# Side-chain replacements in an antibody Fv against Hfq

The target is the RNA-binding protein Hfq from Microvirga, possibly a single domain of it: MAAEHIPSLQDAFLHYLRENKIPVLMFLANGVRLQGYIRSFDKFSIQLARGDSSQVVFKHAISAINPEDDMQLTGPTGES

The starting binder is an antibody Fv: VH: QVQLQQSGAELVRPGTSVKVSCKASGYTSKYAGMQWIKQRPGQGLEWIGVIFPAIDVIDYNANFKGKATLTADKSSSIVYMQLSSLTSDDSAVYFCARGWDFLDMAFVYWGQGTTLTVSS VL: DVVMTQTPLSLPVSLGDQASISCSSSQSLLNDYGNTNLHWYLQKPGQSPKLLIYKVSNRASGVPDRFSGSGSGTYFTLKISRVEAEDLGVYFCSQYSDGPVTFGGGTKLEIK

The predicted pose of the binder on its target:
Amino acid sequence: MAAEHIPSLQDAFLHYLRENKIPVLMFLANGVRLQGYIRSFDKFSIQLARGDSSQVVFKHAISAINPEDDMQLTGPTGES
Amino acid sequence: QVQLQQSGAELVRPGTSVKVSCKASGYTSKYAGMQWIKQRPGQGLEWIGVIFPAIDVIDYNANFKGKATLTADKSSSIVYMQLSSLTSDDSAVYFCARGWDFLDMAFVYWGQGTTLTVSS
Amino acid sequence: DVVMTQTPLSLPVSLGDQASISCSSSQSLLNDYGNTNLHWYLQKPGQSPKLLIYKVSNRASGVPDRFSGSGSGTYFTLKISRVEAEDLGVYFCSQYSDGPVTFGGGTKLEIK
């Protein structure tokens, strides 16, 4: 039995986002932006869900994950 | 603008404790962490740890476990660092700092620093 | 812990010179997310550090384009194409890959 895995700060944050069903905006290294919910993740990848579909994104392709429940609105409204 | 305002300089005796505050003003993400960094003259910079109040996560540099305790008042946007069992080695300038992206730990905003002098 | 070795310790220059500062790491800084969290700060006398470059090569807001960063793996460089008086101070690199954030020991950029 290996010693327990101590999760990184990033993985602790992913756990929080998944457990609380927080919508996220995920920025990929190639400039692509994905929106969805974290359904699951492991050491190498994150499963991002959108409606009835999901997409596996490899961690090495991710540059940022922004929770949408904290995005600041600018101007009259950021809603459309 | 985001500003981090730290509490003032402290002159304290060995063996006591001290509590330094860092208040954020201006908008930052509620998921932003607050970092603490120690700078001794001639010793460079040491990362003490980070607190993420919104997700109740705290992480310490192993060298500061038992020395530093991070807490937060979520309602006031104030983070505290308590240093215990003070010795002359704890004399330093202490900075709070905050990043934008929790993945990269780039410290974008810095407090003005709090000078701690521990003398007998 | 990842050890960051920064060279030179002191870098005397004349205004208008090019300057080059390097950091090497005791292990690769590529993390699980394919990022290289190597950052550069400038601390001017009597001031807090200020972020210059993040993730190897990205200039922070307001940083002049005479600053550039490069590198990969275990070796990284900050270059200043034309040193100005406001560039004087102590430069630090930092990393976050696996374990605690660690800093290089600093490079003092000063006038000859």

Binder residues are marked HC (heavy chain) or LC (light chain), and unmarked residues belong to the target. Numbering runs sequentially along each chain. All structures and outcomes are computed, and none is confirmed by experiment.

The site centres on a helical face carrying Leu9, Gln10, Phe13 and Tyr16, which the heavy-chain loops cover. To one side, CDR-H1 makes polar contacts with Asp69 and Asp70. To the other, LC Tyr33 lies against Gln10, Lys59 and Ile62. Each candidate is compared with the parent sequence, the best design up to that point.

## HC Phe102 to Leu and LC Tyr96 to Phe

As a result of these replacements, predicted affinity is neither gained nor lost, and the parent sequence stays. In CDR-H3, HC Leu102 keeps the contact with Phe13 but leaves Gln10. In CDR-L3, LC Phe96 has no hydroxyl to bond with Gln10, though it now rests against Leu9 as well. The pose shifts, and HC Leu103 loses its backbone hydrogen bond to Gln10. New packing may offset the lost bonds.

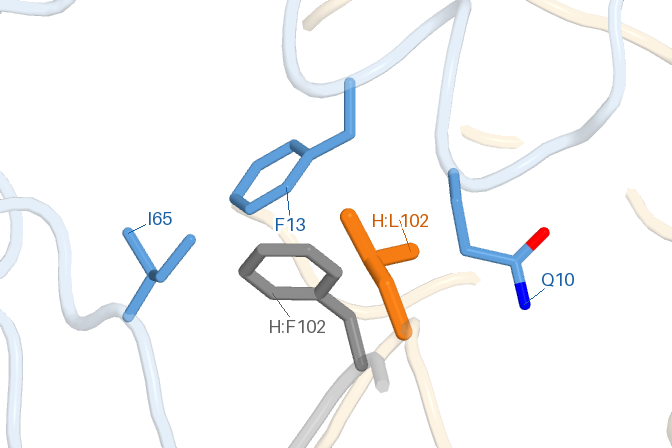
HC Phe102 to Leu near Gln10, Phe13 and Ile65, with the old side chain gray, the new one orange and target residues blue. Throughout, dashed lines are the polar contacts of just the one model drawn; the text follows the consensus of the predictions, so the two can differ.

## HC Phe102 to Ile and LC Asn35 to Gln

This variant probably binds more strongly, by prediction, and becomes the parent sequence. HC Ile102 stays on Phe13, while LC Tyr96 lets go of Gln10. In CDR-L1, LC Asn35 only grazes Ile62, whereas the longer glutamine hydrogen-bonds to the Ser63 backbone. That extra reach is a plausible source of the gain, although neither replacement is tested alone.

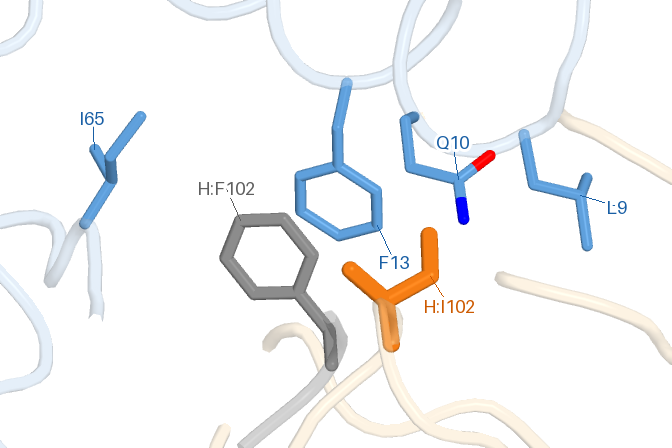
HC Phe102 to Ile near Leu9, Gln10, Phe13 and Ile65.

## HC Ser29 to His and LC Tyr96 to Glu

The pair greatly weakens predicted binding and is dropped. The complex cannot be modelled reliably, so we can only reason from the old contacts. Histidine may be too bulky where HC Ser29 hydrogen-bonds to Asp70, and LC Glu96 would bring a charge near nonpolar Leu9.

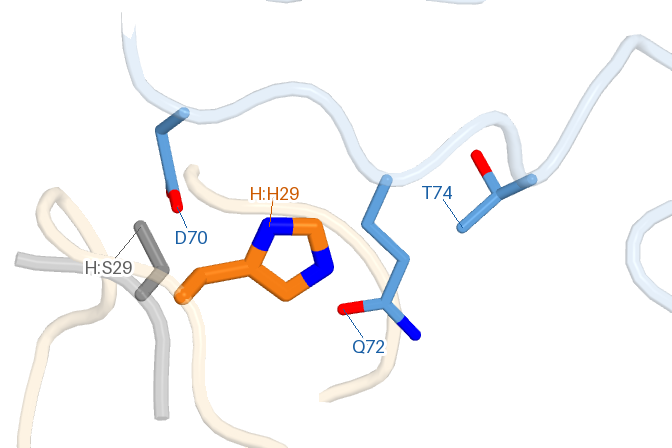
HC Ser29 to His near Asp70, Gln72 and Thr74.

## HC Ile102 to Thr, HC Leu103 to Pro, LC Tyr54 to Phe and LC Tyr96 to Gly

With these replacements, much predicted affinity is lost, and no dependable pose emerges. The two CDR-H3 changes alter the side chains covering Phe13 and Gln10, and proline may distort the loop. LC Tyr54, a framework residue lying on Pro76 and Thr77, loses its hydroxyl, and LC Tyr96 its whole side chain. The parent sequence stays.

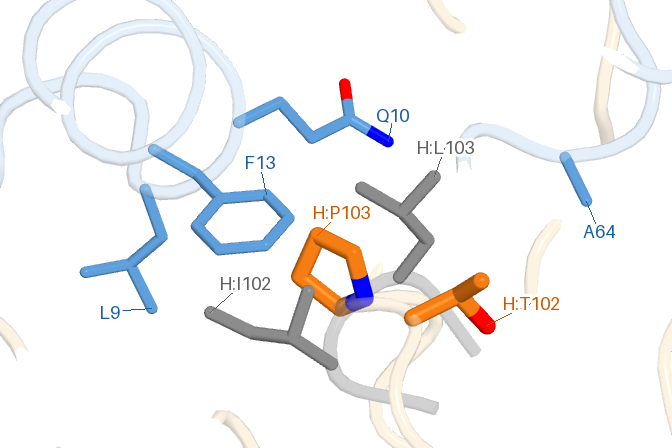
HC Leu103 to Pro and HC Ile102 to Thr near Leu9, Gln10 and Phe13.

## HC Tyr31 to Phe, LC Asp32 to Glu, LC Tyr33 to Phe and LC Ala60 to Tyr

This candidate is expected to bind far less strongly, has no settled pose, and is discarded. Even conservative replacements can matter: phenylalanine cannot supply the side-chain hydrogen bond of HC Tyr31 to Asp69, and glutamate may misplace the salt bridge from LC Asp32 to Lys43. LC Tyr33 also loses its hydroxyl beside Lys59, and LC Tyr60 adds bulk near Thr77.

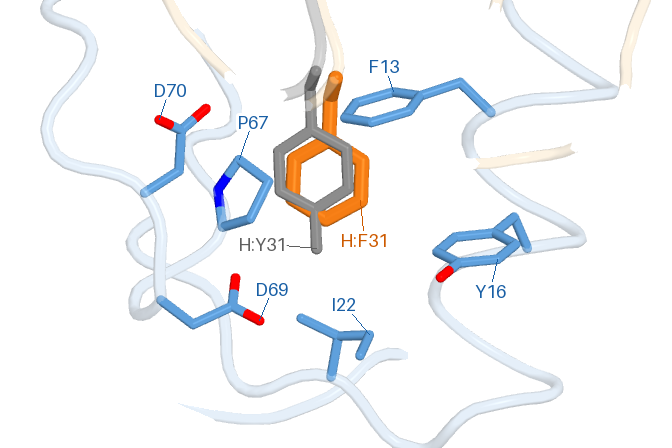
HC Tyr31 to Phe near Phe13, Tyr16, Pro67, Asp69 and Asp70.

## HC Trp100 to Arg, HC Leu103 to Gln, LC Leu29 to Ile and LC Gly34 to Leu

Together these strengthen predicted binding, and all are carried forward. LC Leu34 covers His60, which glycine hardly reaches, and LC Asp32 trades a backbone bond with His60 for a salt bridge to Lys59. HC Gln103 stays against Gln10, and LC position 29 remains out of contact. HC Arg100 gives up the tryptophan's packing on Gln72 and on Gly75 to Thr77, suggesting that the target's tail is dispensable.

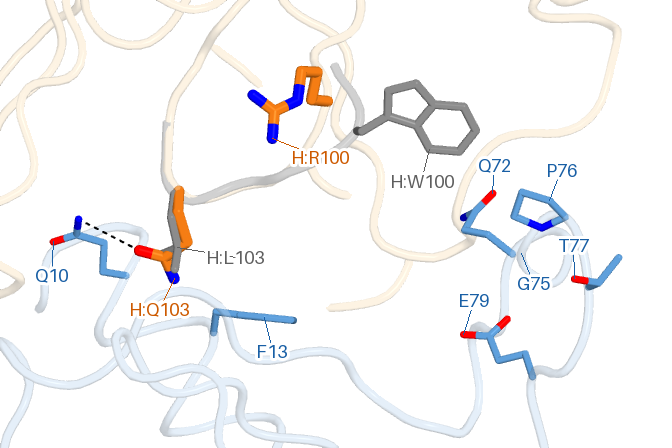
HC Trp100 to Arg and HC Leu103 to Gln near Gln10, Phe13, Gln72 and Pro76.

## HC Thr28 to Ser, HC Tyr31 to Pro, HC Phe52 to Trp and LC Tyr33 to Arg

As a result of this set, predicted affinity falls sharply, and the parent sequence stays. No trustworthy pose is found. HC Pro31 removes a ring spanning Phe13, Tyr16 and Pro67, while LC Arg33 would put a positive charge beside Lys59. Either could be costly. HC Trp52 also adds bulk at Leu9, whereas HC Thr28 has no stable contact to lose.

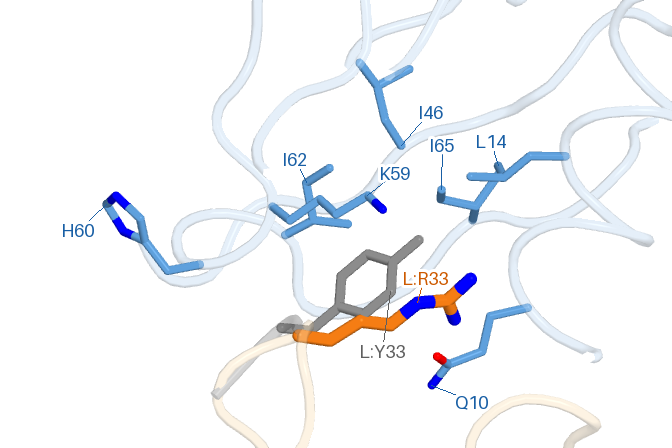
LC Tyr33 to Arg, laid onto the parent's pose, near Gln10, Lys59 and Ile62.

## LC Tyr33 to Thr and LC Tyr96 to Glu

The variant is predicted to bind much less strongly and is set aside, its pose unresolved. Threonine is probably too short to cover Lys59 and Ile62 as the ring does. Glutamate again replaces a ring beside Leu9, so the two possible causes cannot be separated.

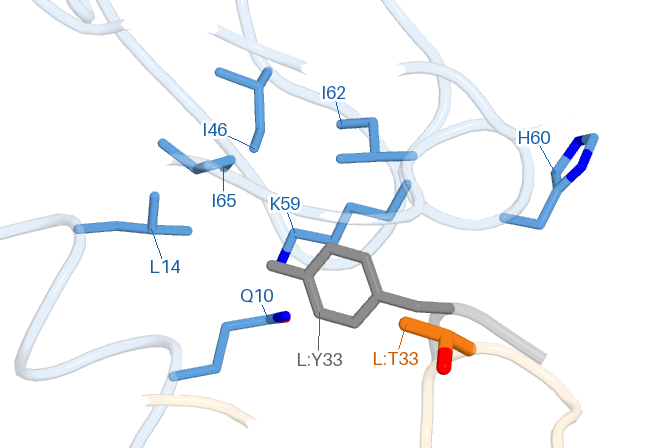
LC Tyr33 to Thr near Gln10, Lys59, His60 and Ile62.

## HC Ile55 to Phe, HC Ile102 to Phe, HC Gln103 to Leu and LC Gln35 to Asn

These replacements severely weaken predicted binding, leave no credible pose, and are not kept. Three restore starting residues, shortening the side chain that reaches Ser63 and changing those on Leu9, Gln10 and Phe13. The only new residue, HC Phe55 in CDR-H2, may crowd Tyr16.

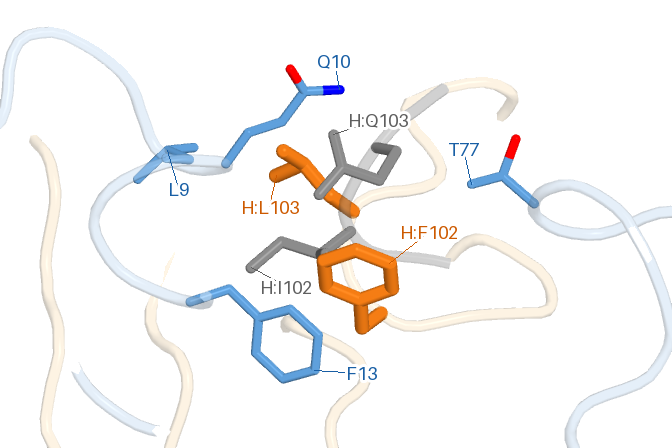
HC Gln103 to Leu and HC Ile102 to Phe near Leu9, Gln10 and Phe13.

## LC Tyr33 to Asp and LC Gln35 to His

With this pair, predicted affinity is lost, and the parent sequence stays. LC Asp33 touches Lys59 and bonds backbone to backbone with His60, but leaves Ile62 uncovered. LC His35 bonds to the backbone of Lys59 and His60 instead of Ser63. These bonds apparently do not repay the losses, which include the LC Asp32 bridge to Lys59 and the HC Val50 contact with Leu9.

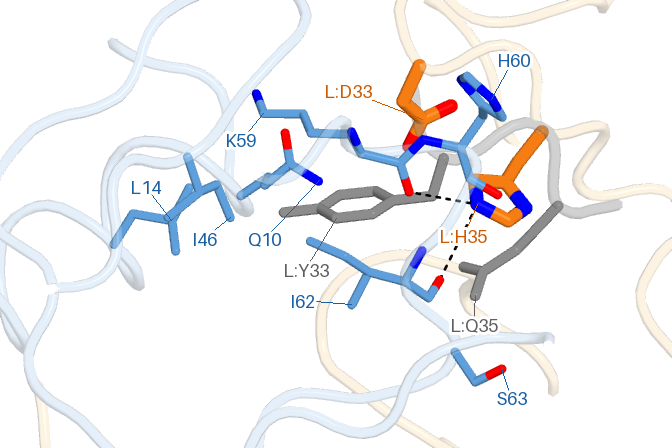
LC Tyr33 to Asp and LC Gln35 to His near Lys59, His60, Ile62 and Ser63.

## HC Tyr27 to Glu, HC Val50 to Thr and HC Phe52 to Val

This variant is expected to bind more strongly and becomes the parent sequence. Locally, contacts shrink: HC Glu27 lacks the tyrosine's bond to the Met71 backbone, and HC Val52 only brushes Leu9, though HC Thr50 stays against it. Elsewhere, HC Tyr31 reaches Leu17, HC Gln103 reaches Phe13, and the HC Ile102 backbone bonds to Gln10. Less bulk in CDR-H2 may let the helix settle closer.

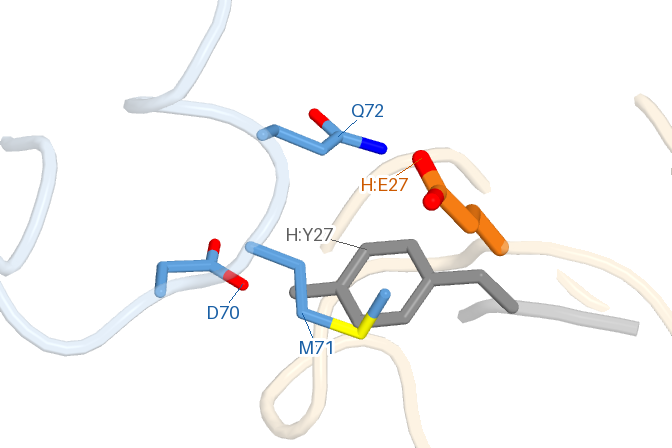
HC Tyr27 to Glu near Asp70, Met71 and Gln72.

## HC Ile102 to Pro, LC Tyr33 to His and LC Tyr96 to Phe

The combination greatly weakens predicted binding and is dropped. HC Pro102 touches Phe13 and Leu73 but loses Leu9 and the backbone bond to Gln10. LC Phe96 also gives up a bond to Gln10. LC His33 keeps the ring's packing and adds a bond to the Lys59 backbone, yet LC Asp32 parts from Lys43, and HC Thr50 and HC Asp59 leave Leu9. The grip on the helix seems to loosen.

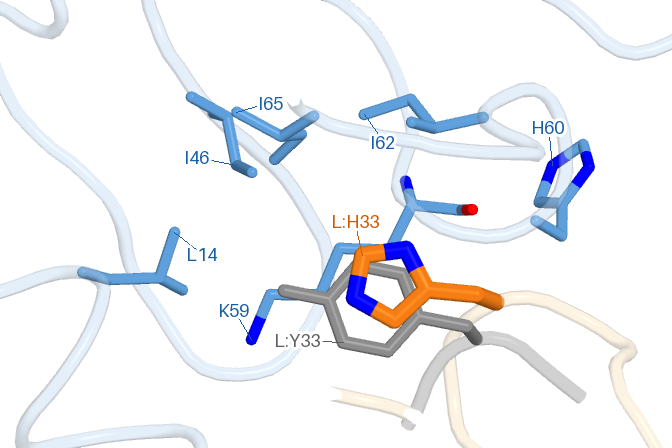
LC Tyr33 to His near Lys59, His60, Ile62 and Ile65.

## HC Thr28 to Tyr, HC Tyr31 to Phe, HC Arg100 to Tyr and LC Leu34 to Ile

As a result of these changes, much predicted affinity is lost, and none is kept. HC Phe31 loses Leu17 and all contact with Asp69, and HC Ile102 leaves Phe13. HC Tyr100 lies along the tail from Leu73 to Pro76, bonding to the Thr74 backbone. HC Tyr28 skims Met71 and Leu73, and LC Ile34 stays on His60. Tail contacts appear to be a poor substitute for central ones.

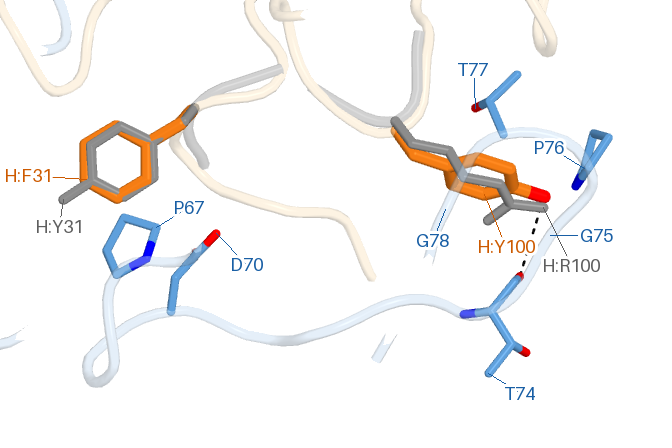
HC Tyr31 to Phe and HC Arg100 to Tyr near Pro67, Asp70, Thr74 and Pro76.

## HC Thr50 to Asn and LC Asp32 to Asn

This variant probably binds far less strongly, by prediction, so the parent sequence stays. HC Asn50 still touches Leu9. LC Asn32 matches aspartate in size, but without the charge it merely rests against Lys43, and the salt bridges to Lys43 and Lys59 vanish. This is the likeliest cause, although LC Tyr96 also leaves Gln10.

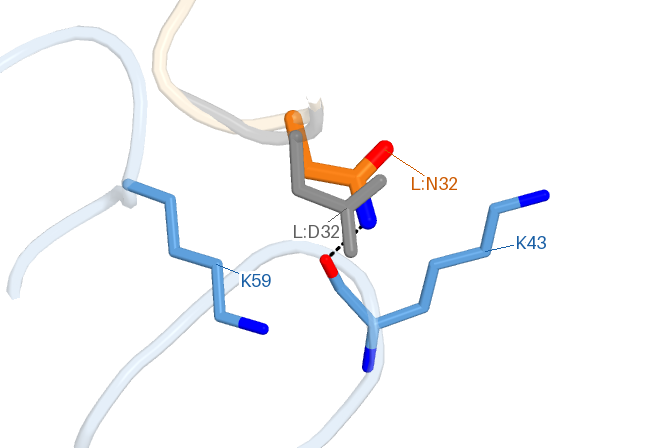
LC Asp32 to Asn near Lys43 and Lys59.

## HC Thr50 to Val, HC Ile102 to Phe, HC Gln103 to Trp and LC Tyr33 to Phe

This more hydrophobic set weakens predicted binding and is not kept. HC Val50 stays on Leu9, HC Phe102 trades Leu9 for Pro67, and HC Trp103 packs against Ile65 in place of glutamine's bond to that backbone. LC Phe33 extends to Gln10 and Ile46. However, LC Asp32 now sits near the like charge of Asp11, and repulsion may help cancel the added packing.

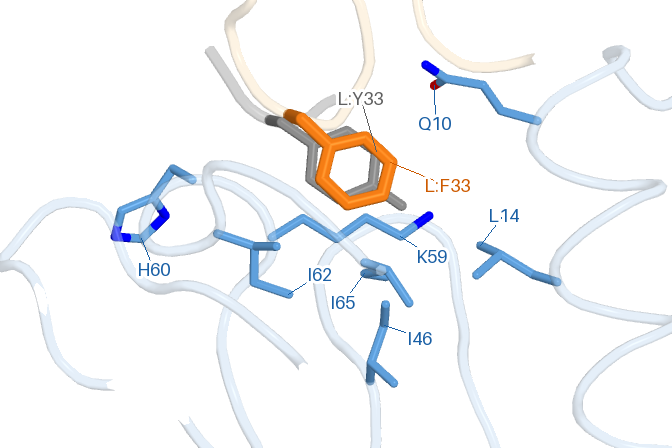
LC Tyr33 to Phe near Gln10, Ile46, Lys59 and Ile62.

## HC Ala54 to Val and HC Ile55 to Asp

With these CDR-H2 replacements, predicted affinity drops steeply, and the parent sequence stays. Both new residues lie against Tyr16, which the alanine hardly touches, and LC Tyr96 loses its bond to Gln10. The contacts explain little, but a carboxylate is costly to shield from water and probably suits an aromatic face less well than isoleucine.

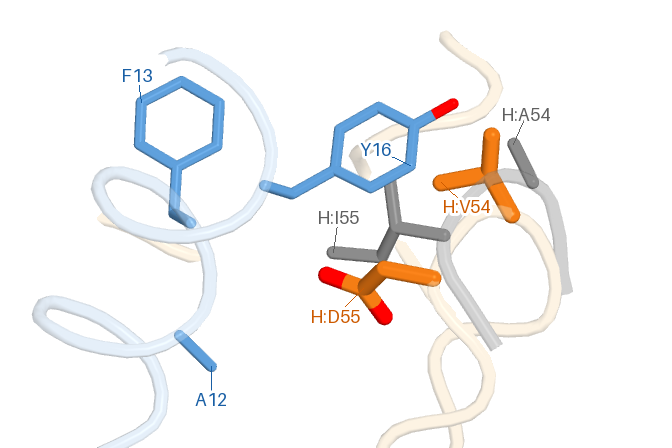
HC Ile55 to Asp and HC Ala54 to Val near Ala12, Phe13 and Tyr16.

## HC Glu27 to Tyr and HC Asp101 to Asn

The variant is predicted to bind more strongly and becomes the parent sequence. Unlike the glutamate, HC Tyr27 engages the target, bonding to Asp70 and resting on Gln72. HC position 101 makes no lasting contact either way, and some packing on Leu9, Phe13 and Leu17 is lost. Removing negative charge near the acidic loop may help. Since an earlier candidate improves while losing HC Tyr27, the tyrosine is not clearly responsible.

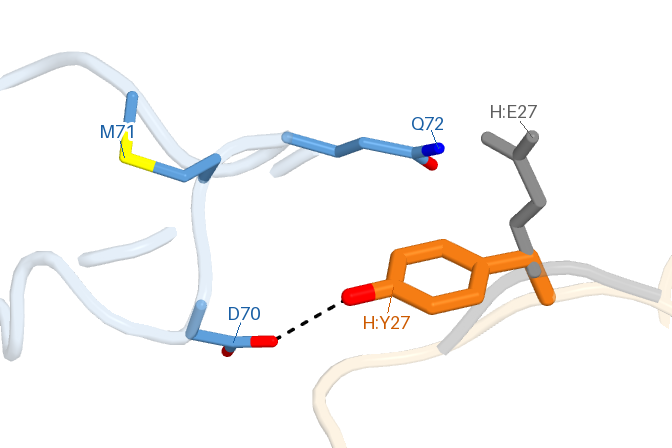
HC Glu27 to Tyr near Asp70, Met71 and Gln72.

## HC Ile55 to Ser, HC Val57 to Ser, HC Asp59 to Tyr and LC Tyr33 to Trp

These replacements greatly weaken predicted binding and are discarded. HC Ser55 offers Tyr16 less nonpolar surface, and HC Ser57 leaves Ala12, which HC Tyr59 now touches along with Leu9. LC Trp33 spreads onto Gln10, Leu14, Ile46 and Ile65. The pose shifts, however, breaking the LC Asp32 bridge to Lys59 and the HC Ile102 bond to Gln10. The larger rings may push the binder out of position.

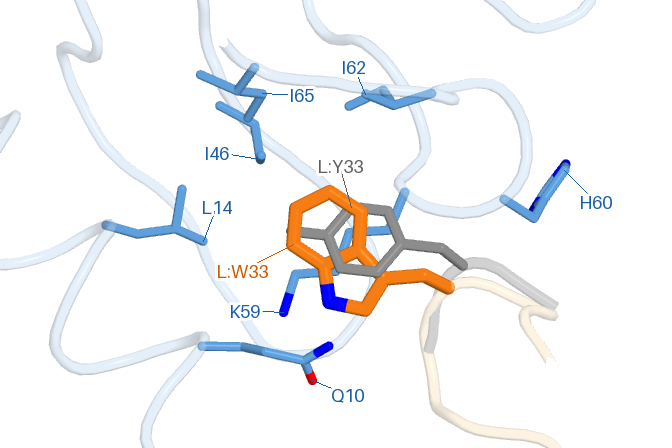
LC Tyr33 to Trp near Gln10, Leu14, Ile46, Lys59 and Ile65.

## The resulting design

The best design overall is the candidate that introduces HC Glu27 to Tyr and HC Asp101 to Asn: VH: QVQLQQSGAELVRPGTSVKVSCKASGYTSKYAGMQWIKQRPGQGLEWIGTIVPAIDVIDYNANFKGKATLTADKSSSIVYMQLSSLTSDDSAVYFCARGRNIQDMAFVYWGQGTTLTVSS VL: DVVMTQTPLSLPVSLGDQASISCSSSQSILNDYLQTNLHWYLQKPGQSPKLLIYKVSNRASGVPDRFSGSGSGTYFTLKISRVEAEDLGVYFCSQYSDGPVTFGGGTKLEIK

Relative to the start, it carries HC Thr50, Val52, Arg100, Asn101, Ile102 and Gln103, and LC Ile29, Leu34 and Gln35. Its interface is modelled with confidence, and its predicted binding is far stronger.

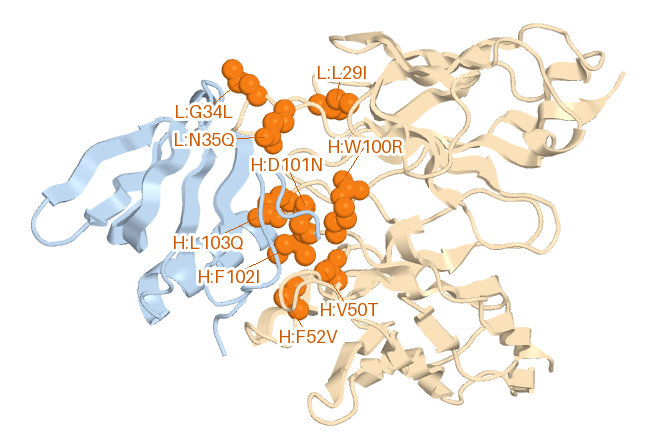
The final complex, with the target pale blue, the binder pale orange and side chains that differ from the start as orange spheres.

## What this target wants from a binder

On the helical face, the predictions favor compact, largely nonpolar side chains: HC Ile102 on Leu9 and Phe13, HC Thr50 on Leu9, HC Ile55 on Tyr16 and HC Val57 on Ala12. Gln10 takes hydrogen bonds from LC Tyr96 and the HC Ile102 backbone. HC Tyr31 joins this face to the acidic loop, packing with its ring and bonding to Asp69, while HC Tyr27, HC Ser29 and HC Lys30 add polar partners for Asp69 and Asp70.

In CDR-L1, they favor a negative charge at LC position 32 for Lys43 and Lys59, tyrosine at LC 33 over Lys59 and Ile62, leucine at LC 34 on His60, and glutamine at LC 35 to reach the Ser63 backbone.

They disfavor replacing HC Tyr31, HC Ile55, LC Asp32 or LC Tyr33, placing proline at HC 102 or 103 or glutamate at LC 96, and trading central contacts for the target's tail. Because every candidate combines replacements, these preferences are inferences from recurring patterns.